# Substitutions in a helical minibinder against an Enterococcus flavodoxin family protein

The starting design is a 93-residue helical minibinder that lays its second and third helices against a flavodoxin family protein from an unclassified Enterococcus.

Target sequence: MPIVVYFSHRGEHLINGKIQSIQVGNTETVAYKISRQLECPCVEIVPVTAYPQKYTELLVKIEAEKKLNDLNDRGAIYPLEKDIASAYSIFLGYPNWLGTLPKPIVSFLQETDLANKLIYPFCTHEGSGFGRSLLDLKILAPASTIKTGLPIRGSRVLRSDKAIENWLIQFYESNNRQEDLKHAKTNSWT

Starting binder sequence: GKKERILELFLELKKAVVKEFPDKEMIKDFEDQYKVLKYMEVEDLQEPIDAFEEDVLAYAEYKLGKLGDFKTLKKVQKIVKEYAEKFKAIFNE

Structure prediction before any mutation:
């Protein structure tokens, strides 16, 4: 019913002013935490052209992408490994790159029918939150409803479980009646 | 307590921004954000509030910029900056 869809970068990141290499992306970690709490599928958006591992090269690449008038210039992505057409709630995750949506997210939004879906955005960042990206989501997915997002600093990702749990209350409140009916059907087996 | 002071300050920010820029979508965004903040622990409030202030600025820049209403935009920017300092003071207590 819900599904987590995310783009994440592995390798070097700027965390608390220091370059640190990570094996699991910050956004990827948050996506897994959300997926576990919701007990729902999780699917990665994978760019055809991988981003650089080194921070300085990554920064050059994402700065160049920003200069190309971001919303009309996208990178190719592989087809998603899981079908999302039947999901009505999409938890959409990405790093905040220079205050905008990463190109893989722009490509996903332009290539996917998101009409009438609920989008719960989450992002990882080092101080600017979502920046312009929530506005860009509304522009690129005008027939979707954008719910209240959750920003998480990269340095706090490992300690984000409680914040995620509390953020998800908005989702449970909107779907509480449907979840109650699902549990009632399961209990009828007894 | 500290959480209630922070939440009261958030509602003051909403009133101040809406007074200058009474946009229906902005009002809804404030209301929805407030509901989520109420569920959070006090130590988890700073990050969402800082991010929401940037969202308010980005949205105001988009809407008011399209209208050419730069006087209102500057007023909203000043309000958000002022309240960001007030929030920072409470978070640092």
């Amino acid at each position: 019913m819900p599904i987590v869809v995310y783009f994440s970068h592995r390798g070097e990141h700027l965390i608390n002013g220091k370059i640190q290499s990570i094996q699991v992306g910050n956004t990827e970690t948050v996506a897994y935490k959300i997926s576990r709490q919701l007990e729902c599928p999780c699917v990665e958006i994978v760019p055809v052209t991988a981003y650089p591992q080194k921070y300085t090269e990554l920064l050059v690449k994402i700065e160049a992408e920003k200069k190309l008038n971001d919303l009309n210039d996208r990178g190719a992505i592989y087809p998603l490994e899981k079908d999302i057409a039947s999901a009505y709630s999409i938890f959409l995750g990405y790093p905040n790159w220079l205050g905008t949506l990463p190109k893989p997210i722009v490509s996903f939004l332009q290539e996917t029918d998101l009409a009438n879906k609920l989008i719960y955005p989450f992002c990882t960042h080092e101080g600017s939150g979502f920046g312009r990206s929530l506005l860009d989501l509304k522009i690129l997915a005008p027939a979707s409803t954008i719910k209240t997002g959750l920003p998480i600093r990269g340095s706090r990702v490992l300690r984000s479980d409680k914040a995620i749990e509390n953020w998800l209350i908005q989702f449970y409140e909107s779907n509480n009646r449907q979840e109650d009916l699902k549990h009632a059907k399961t209990n009828s087996w007894t | 307590g500290k959480k209630e002071r922070i939440l009261e300050l958030f509602l003051e920010l909403k009133k101040a921004v809406v007074k200058e820029f009474p946009d229906k979508e902005m009002i809804k965004d404030f209301e929805d954000q407030y509901k989520v903040l109420k569920y959070m622990e006090v130590e988890d409030l700073q990050e969402p509030i800082d991010a929401f202030e940037e969202d308010v600025l980005a949205y105001a820049e988009y809407k008011l910029g399209k209208l050419g209403d730069f006087k209102t935009l500057k007023k909203v920017q000043k309000i958000v900056k002022e309240y960001a300092e007030k929030f920072k003071a409470i978070f640092n207590e």

On binder helix 2, Glu25 and Asp29 form salt bridges with target Lys138, and Val36 rests against target Thr148, Trp167 and Gln170. Binder Tyr39 lies along target Asn166, Ile169 and Glu173, and Met40, in the following loop, meets target Ala163. On helix 3, Glu47 reaches target His125 and Arg153, Ala51 meets target Pro151, Asp55 meets target Leu134, and Tyr62 covers target Leu135 and Ile139.

All structures, and the effects of all sequence changes, are computed rather than measured. Each variant is built on and compared with the template, the best design so far. Substitutions are always in the binder, and every residue numbered above 93 is the target's.

## D32K + E47S + Y59M

The modelled interaction gets much weaker, and the binder has no reliable placement. Serine is probably too short to replace Glu47 against target His125 and the Arg153 backbone. Asp32 and Tyr59 only graze the target, but their substitutions may also contribute.

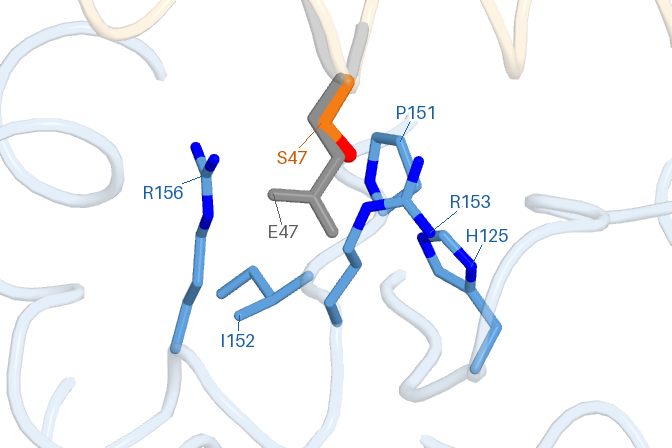
E47S overlaid on the template's pose near target His125 and Arg153, with the old side chain gray, the new one orange and target residues blue. The close-ups each come from a single predicted structure, whose polar contacts are dashed; the description keeps to bonds found in a majority of the models.

## Q33F + V36T + D44N

This combination is expected to hurt badly, leaving the docking uncertain. Threonine keeps the shape of Val36 but brings a hydroxyl to a nonpolar contact with target Trp167. Gln33 and Asp44 are marginal contacts, though bulky Phe33 could crowd target Thr148.

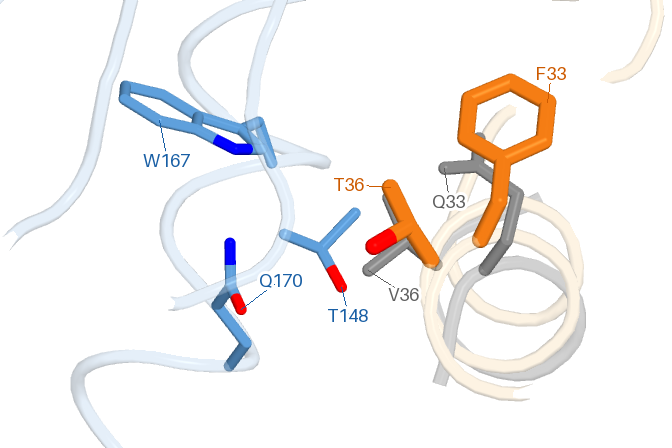
V36T and Q33F with target Thr148, Trp167 and Gln170.

## Y39N + M40F + E82K

Predicted affinity increases greatly. Where Met40 meets only target Ala163, Phe40 lies against Leu150, Asn166 and Trp167, suggesting that a rigid ring suits this largely hydrophobic patch.

Asn39 keeps the backbone hydrogen bond to target Asn166 and the contact with Ile169, but gives up tyrosine's hydrogen bond to Glu173. Binder Asp55 also loses its packing against target Leu134. Position 82, on helix 4, makes no lasting contact either way. Phe40 is the likeliest source of the gain, though it is not tested alone. All three substitutions enter the template.

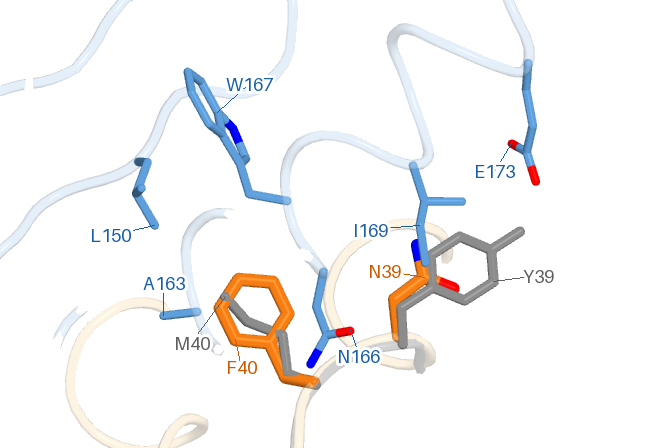
Y39N and M40F with target Leu150, Ala163, Asn166, Trp167, Ile169 and Glu173.

## D29Y + F40H + E47V

These changes are predicted to destabilize the complex severely, and no clear binding mode emerges. In the new template, Glu47 hydrogen-bonds to target His125 and the Ile152 and Arg153 backbone, and forms a salt bridge with Arg156. Valine's side chain can do none of this. Tyr29 also removes a charge facing target Lys138, and His40 makes the loop's ring more polar.

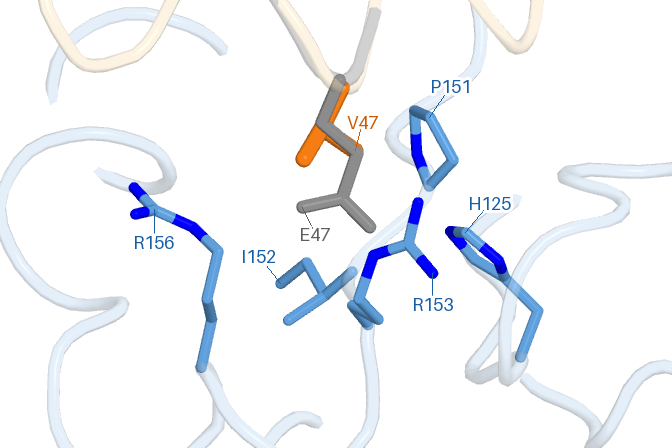
E47V overlaid on the template's pose near target His125, Arg153 and Arg156.

## L13F + N39K + F40M

Predicted affinity decreases sharply, with the binder's position unresolved. Returning to Met40 removes the ring beside target Leu150 and Trp167, while Lys39 puts a long, charged chain near Ile169. Leu13, on helix 1, has no regular target contact, so any effect there is probably indirect.

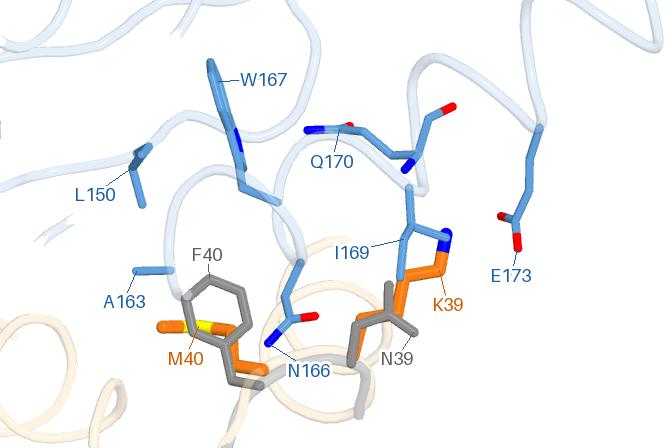
N39K and F40M overlaid on the template's pose near target Leu150, Asn166, Trp167 and Ile169.

## F40M + E47R + A51V

The modelled interaction is far weaker, and the docking becomes unreliable. Besides the loss of the Phe40 ring, Arg47 reverses the charge facing target Arg156, which should be repulsive. Val51 adds branching where alanine sits against target Pro151.

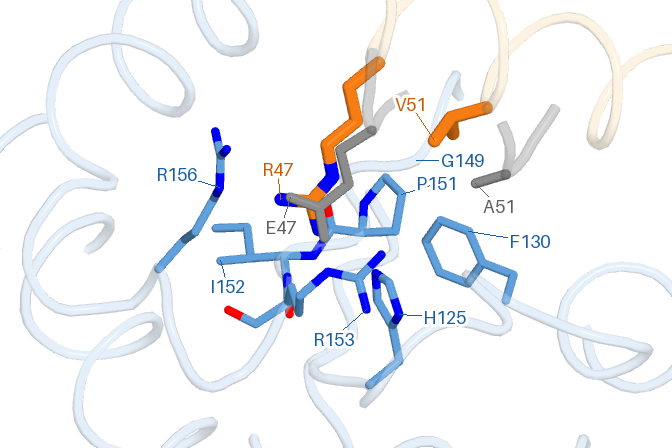
E47R and A51V with target His125, Pro151, Arg153 and Arg156.

## D29Q + E47Q

This pair is expected to hurt greatly, and no convincing complex forms in the model. Glutamine can still hydrogen-bond, but it cannot replace the salt bridges from Asp29 to target Lys138 and from Glu47 to target Arg156. Charge itself therefore seems to matter at one or both sites.

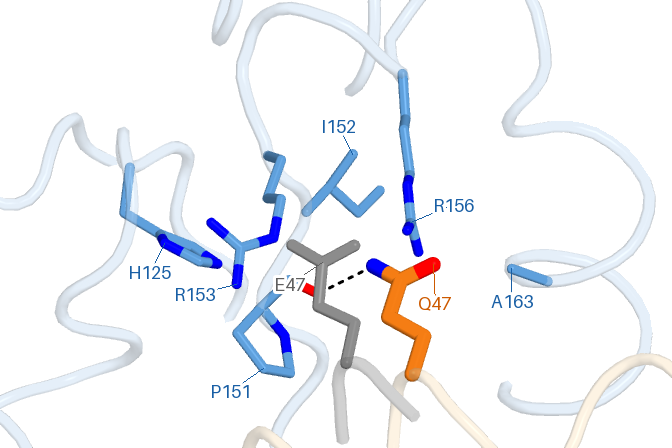
E47Q with target His125, Ile152, Arg153 and Arg156.

## E25D + F40K

A large destabilization is predicted, with no well-defined arrangement of the partners. Asp25 keeps its charge but has less reach toward target Lys138. Lys40 is the more drastic change, replacing the ring against target Leu150 and Trp167 with a flexible, charged chain.

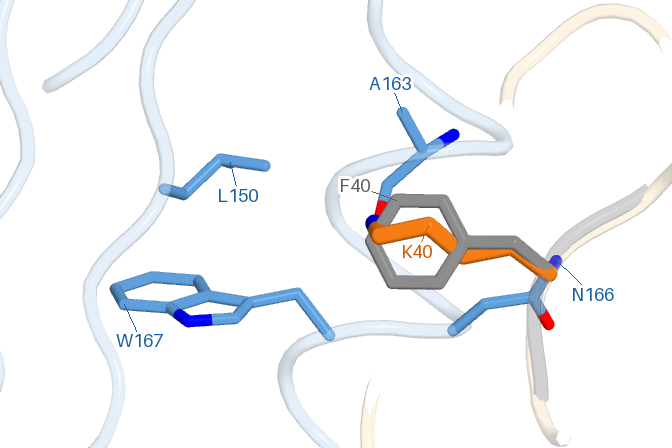
F40K overlaid on the template's pose near target Leu150, Ala163, Asn166 and Trp167.

## F40L + A58G

Predicted affinity falls steeply, and the binder's placement is doubtful. Leu40 is hydrophobic but lacks phenylalanine's flat face for target Trp167 and Leu150. Gly58 removes a methyl group that brushes target Gly131 and Leu135, and may loosen helix 3.

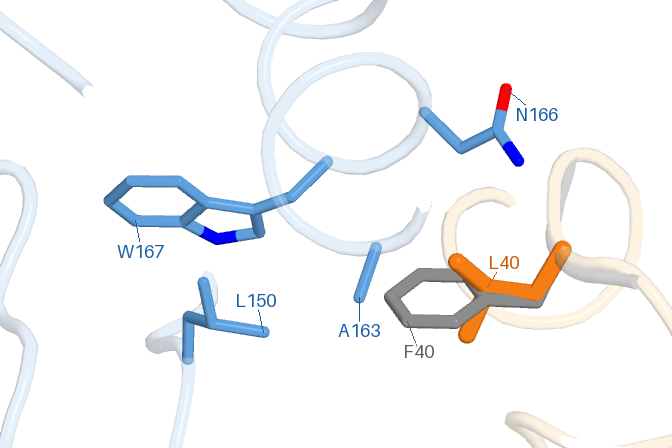
F40L overlaid on the template's pose near target Leu150, Asn166 and Trp167.

## E47I + Y62F

The modelled interaction weakens greatly and loses its defined geometry. Phe62 retains a ring that could cover target Leu135 and Ile139. Suspicion therefore falls mainly on Ile47, which offers only hydrocarbon to target His125 and Arg156.

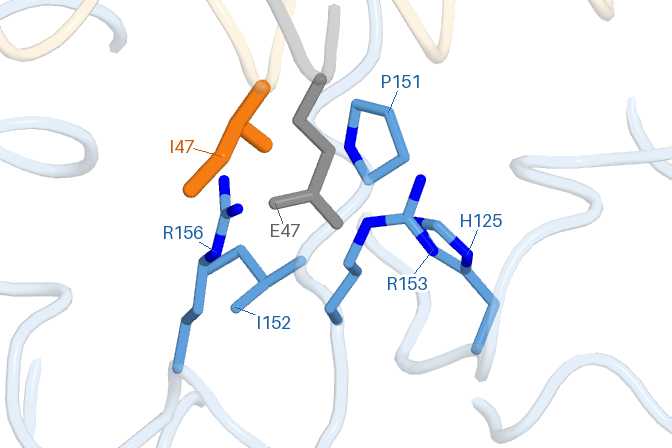
E47I with target His125, Ile152, Arg153 and Arg156.

## Q33A + E41L + Y62L

These substitutions are expected to hurt severely, leaving no dependable docking. Leu62 offers less surface than tyrosine to target Leu135 and Ile139, and Leu41 removes a loop acid lying against target Lys162. Ala33 trims only a faint contact with target Thr148.

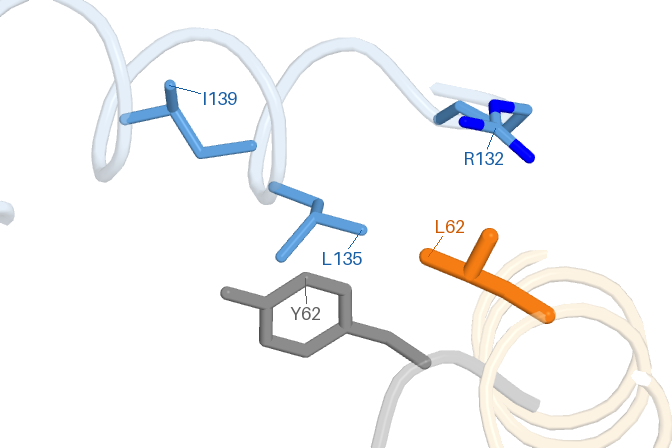
Y62L with target Arg132, Leu135 and Ile139.

## Q33G + F40K + E41M

The complex is predicted to be much less stable, and its arrangement is unclear. Lys40 again brings charge to the hydrophobic patch at target Leu150 and Trp167. Met41 removes the acid beside target Lys162, and Gly33 may make helix 2 more flexible.

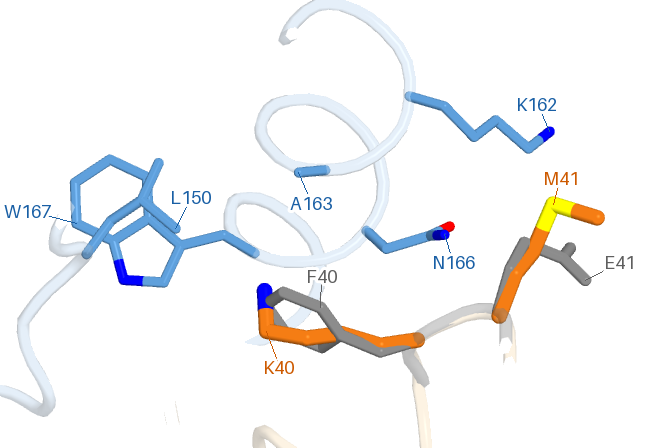
F40K and E41M overlaid on the template's pose near target Leu150, Lys162 and Trp167.

## E25K + N39L

Predicted affinity decreases markedly, and the binder finds no settled position. Lys25 replaces a salt-bridge partner of target Lys138 with a like charge. Leu39 could in principle keep the backbone hydrogen bond to target Asn166, so the charge reversal is the simpler explanation, though an unproven one.

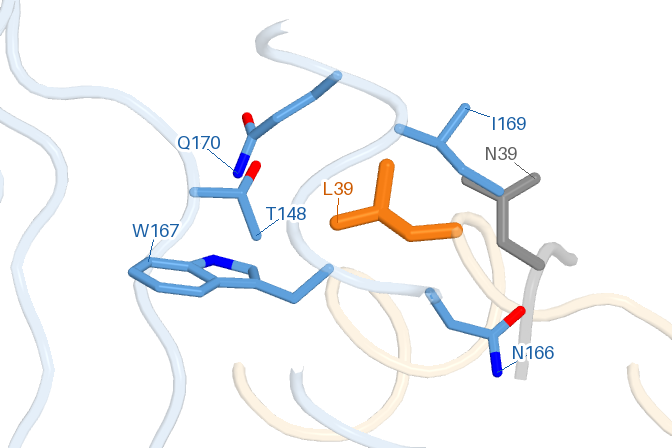
N39L with target Asn166, Trp167, Ile169 and Gln170.

## D32A + Q33L + F40Y

The modelled interaction gets far weaker, with no trustworthy binding mode. Tyr40 keeps the ring but adds a hydroxyl that may fit poorly by target Leu150 and Trp167. Ala32 and Leu33 also replace polar groups that skim target Thr148, so the hydroxyl cannot be singled out.

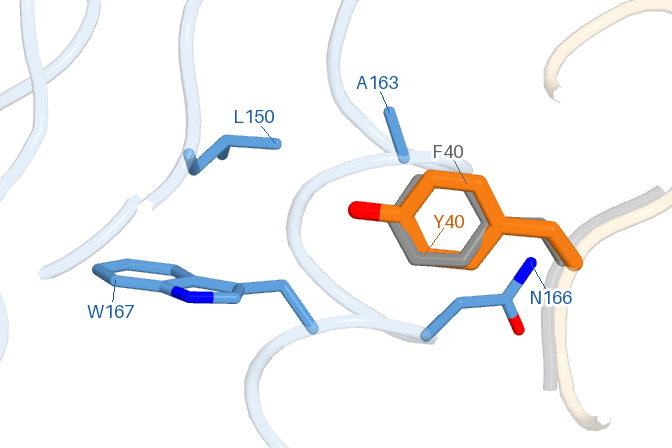
F40Y with target Leu150, Ala163, Asn166 and Trp167.

## D29W + E41G

This pair is predicted to destabilize the complex strongly, leaving its geometry in doubt. Bulky Trp29 cannot form the salt bridge with target Lys138, and Gly41 removes the side chain against target Lys162. Both take negative charge away from a basic surface.

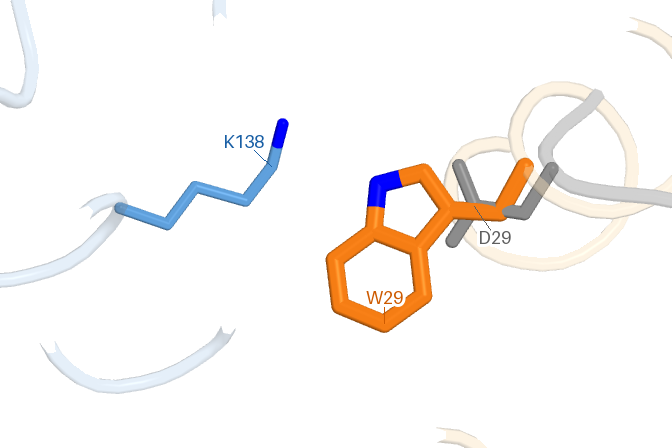
D29W with target Lys138.

## P48M + A58V

The modelled interaction gets stronger. On helix 3, Met48 makes firm contact with target Pro151, which Pro48 only grazes. Val58 likewise turns alanine's light touch into packing against target Arg132 and Leu135. The added nonpolar surface plausibly fills gaps and outweighs the loss of binder Glu41's contact with target Lys162. Neither substitution is isolated, and both are carried into the template.

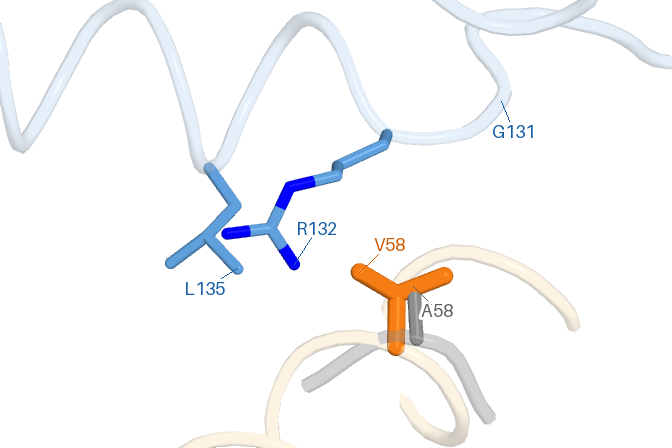
A58V with target Gly131, Arg132 and Leu135.

## A51M + D55N

Predicted affinity decreases. Met51 keeps alanine's contact with target Pro151 and also reaches Phe130, while Asn55, like Asp55, only skims target Phe130, Gly131 and Leu134. Elsewhere, binder Glu47 loses its salt bridge with target Arg156. The larger Met51 may shift helix 3, gaining a contact at the cost of a more valuable one.

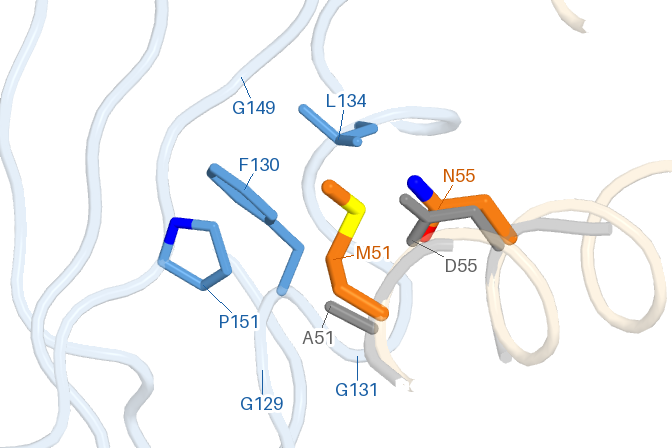
A51M and D55N with target Phe130, Gly131, Leu134 and Pro151.

## D29S + V36S + D44Y

This combination is expected to hurt considerably. Ser29 only brushes target Lys138, so its salt bridge is gone. Ser36 loses valine's contact with target Gln170 and hardly reaches Thr148. Tyr44 goes well beyond aspartate's faint contact, lying against target Arg156 and Ala163 and hydrogen-bonding to the Arg159 backbone, but this apparently cannot offset the losses on helix 2.

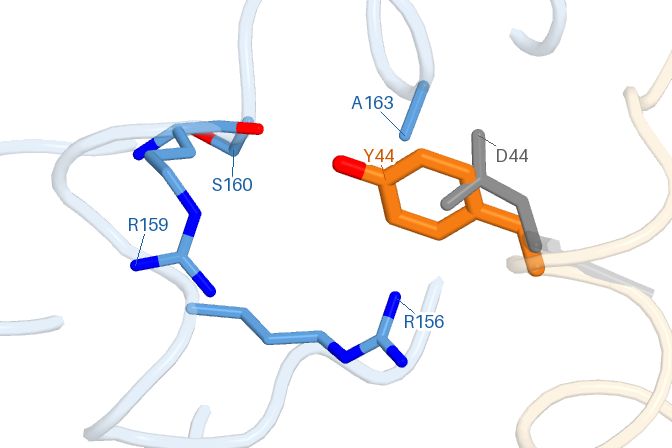
D44Y with target Arg156, Arg159 and Ala163.

## The final design

The best design carries Y39N + M40F + P48M + A58V + E82K. Its interface is confidently modelled, and its predicted affinity is far higher than the starting design's.

Final binder sequence: GKKERILELFLELKKAVVKEFPDKEMIKDFEDQYKVLKNFEVEDLQEMIDAFEEDVLVYAEYKLGKLGDFKTLKKVQKIVKKYAEKFKAIFNE

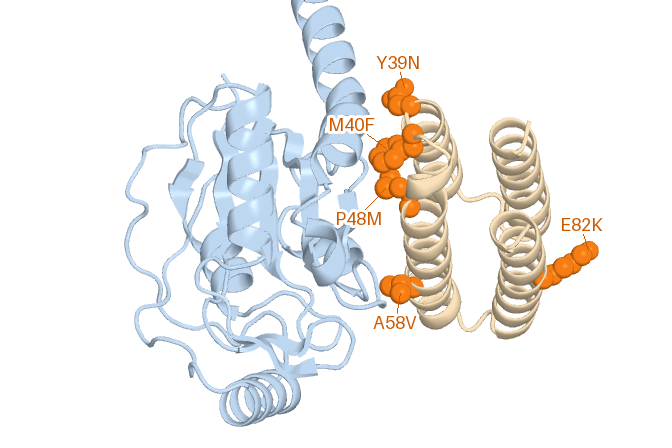
The final complex, with the target pale blue, the binder pale orange and side chains that differ from the start as orange spheres.

## What the target wants from a binder

Every variant combines substitutions, so preferences at single positions are inferences. The predictions favor acidic side chains facing the target's basic residues: Glu25 and Asp29 at Lys138, and especially Glu47, which pairs with Arg156 and hydrogen-bonds to His125 and the Arg153 backbone.

They also favor well-fitted nonpolar packing. Phe40 sits against target Leu150 and Trp167, and no variant replacing it holds up, even with leucine or tyrosine. Val36 meets target Thr148 and Gln170, Met48 and the small Ala51 meet Pro151, and Val58 and Tyr62 cover the helix bearing Leu135. Compact Asn39 suffices beside target Asn166 and Ile169.

The predictions argue against neutralizing or reversing the salt-bridging acids, putting polar groups at positions 36 or 40, and adding bulk that gains contacts while an existing salt bridge is lost.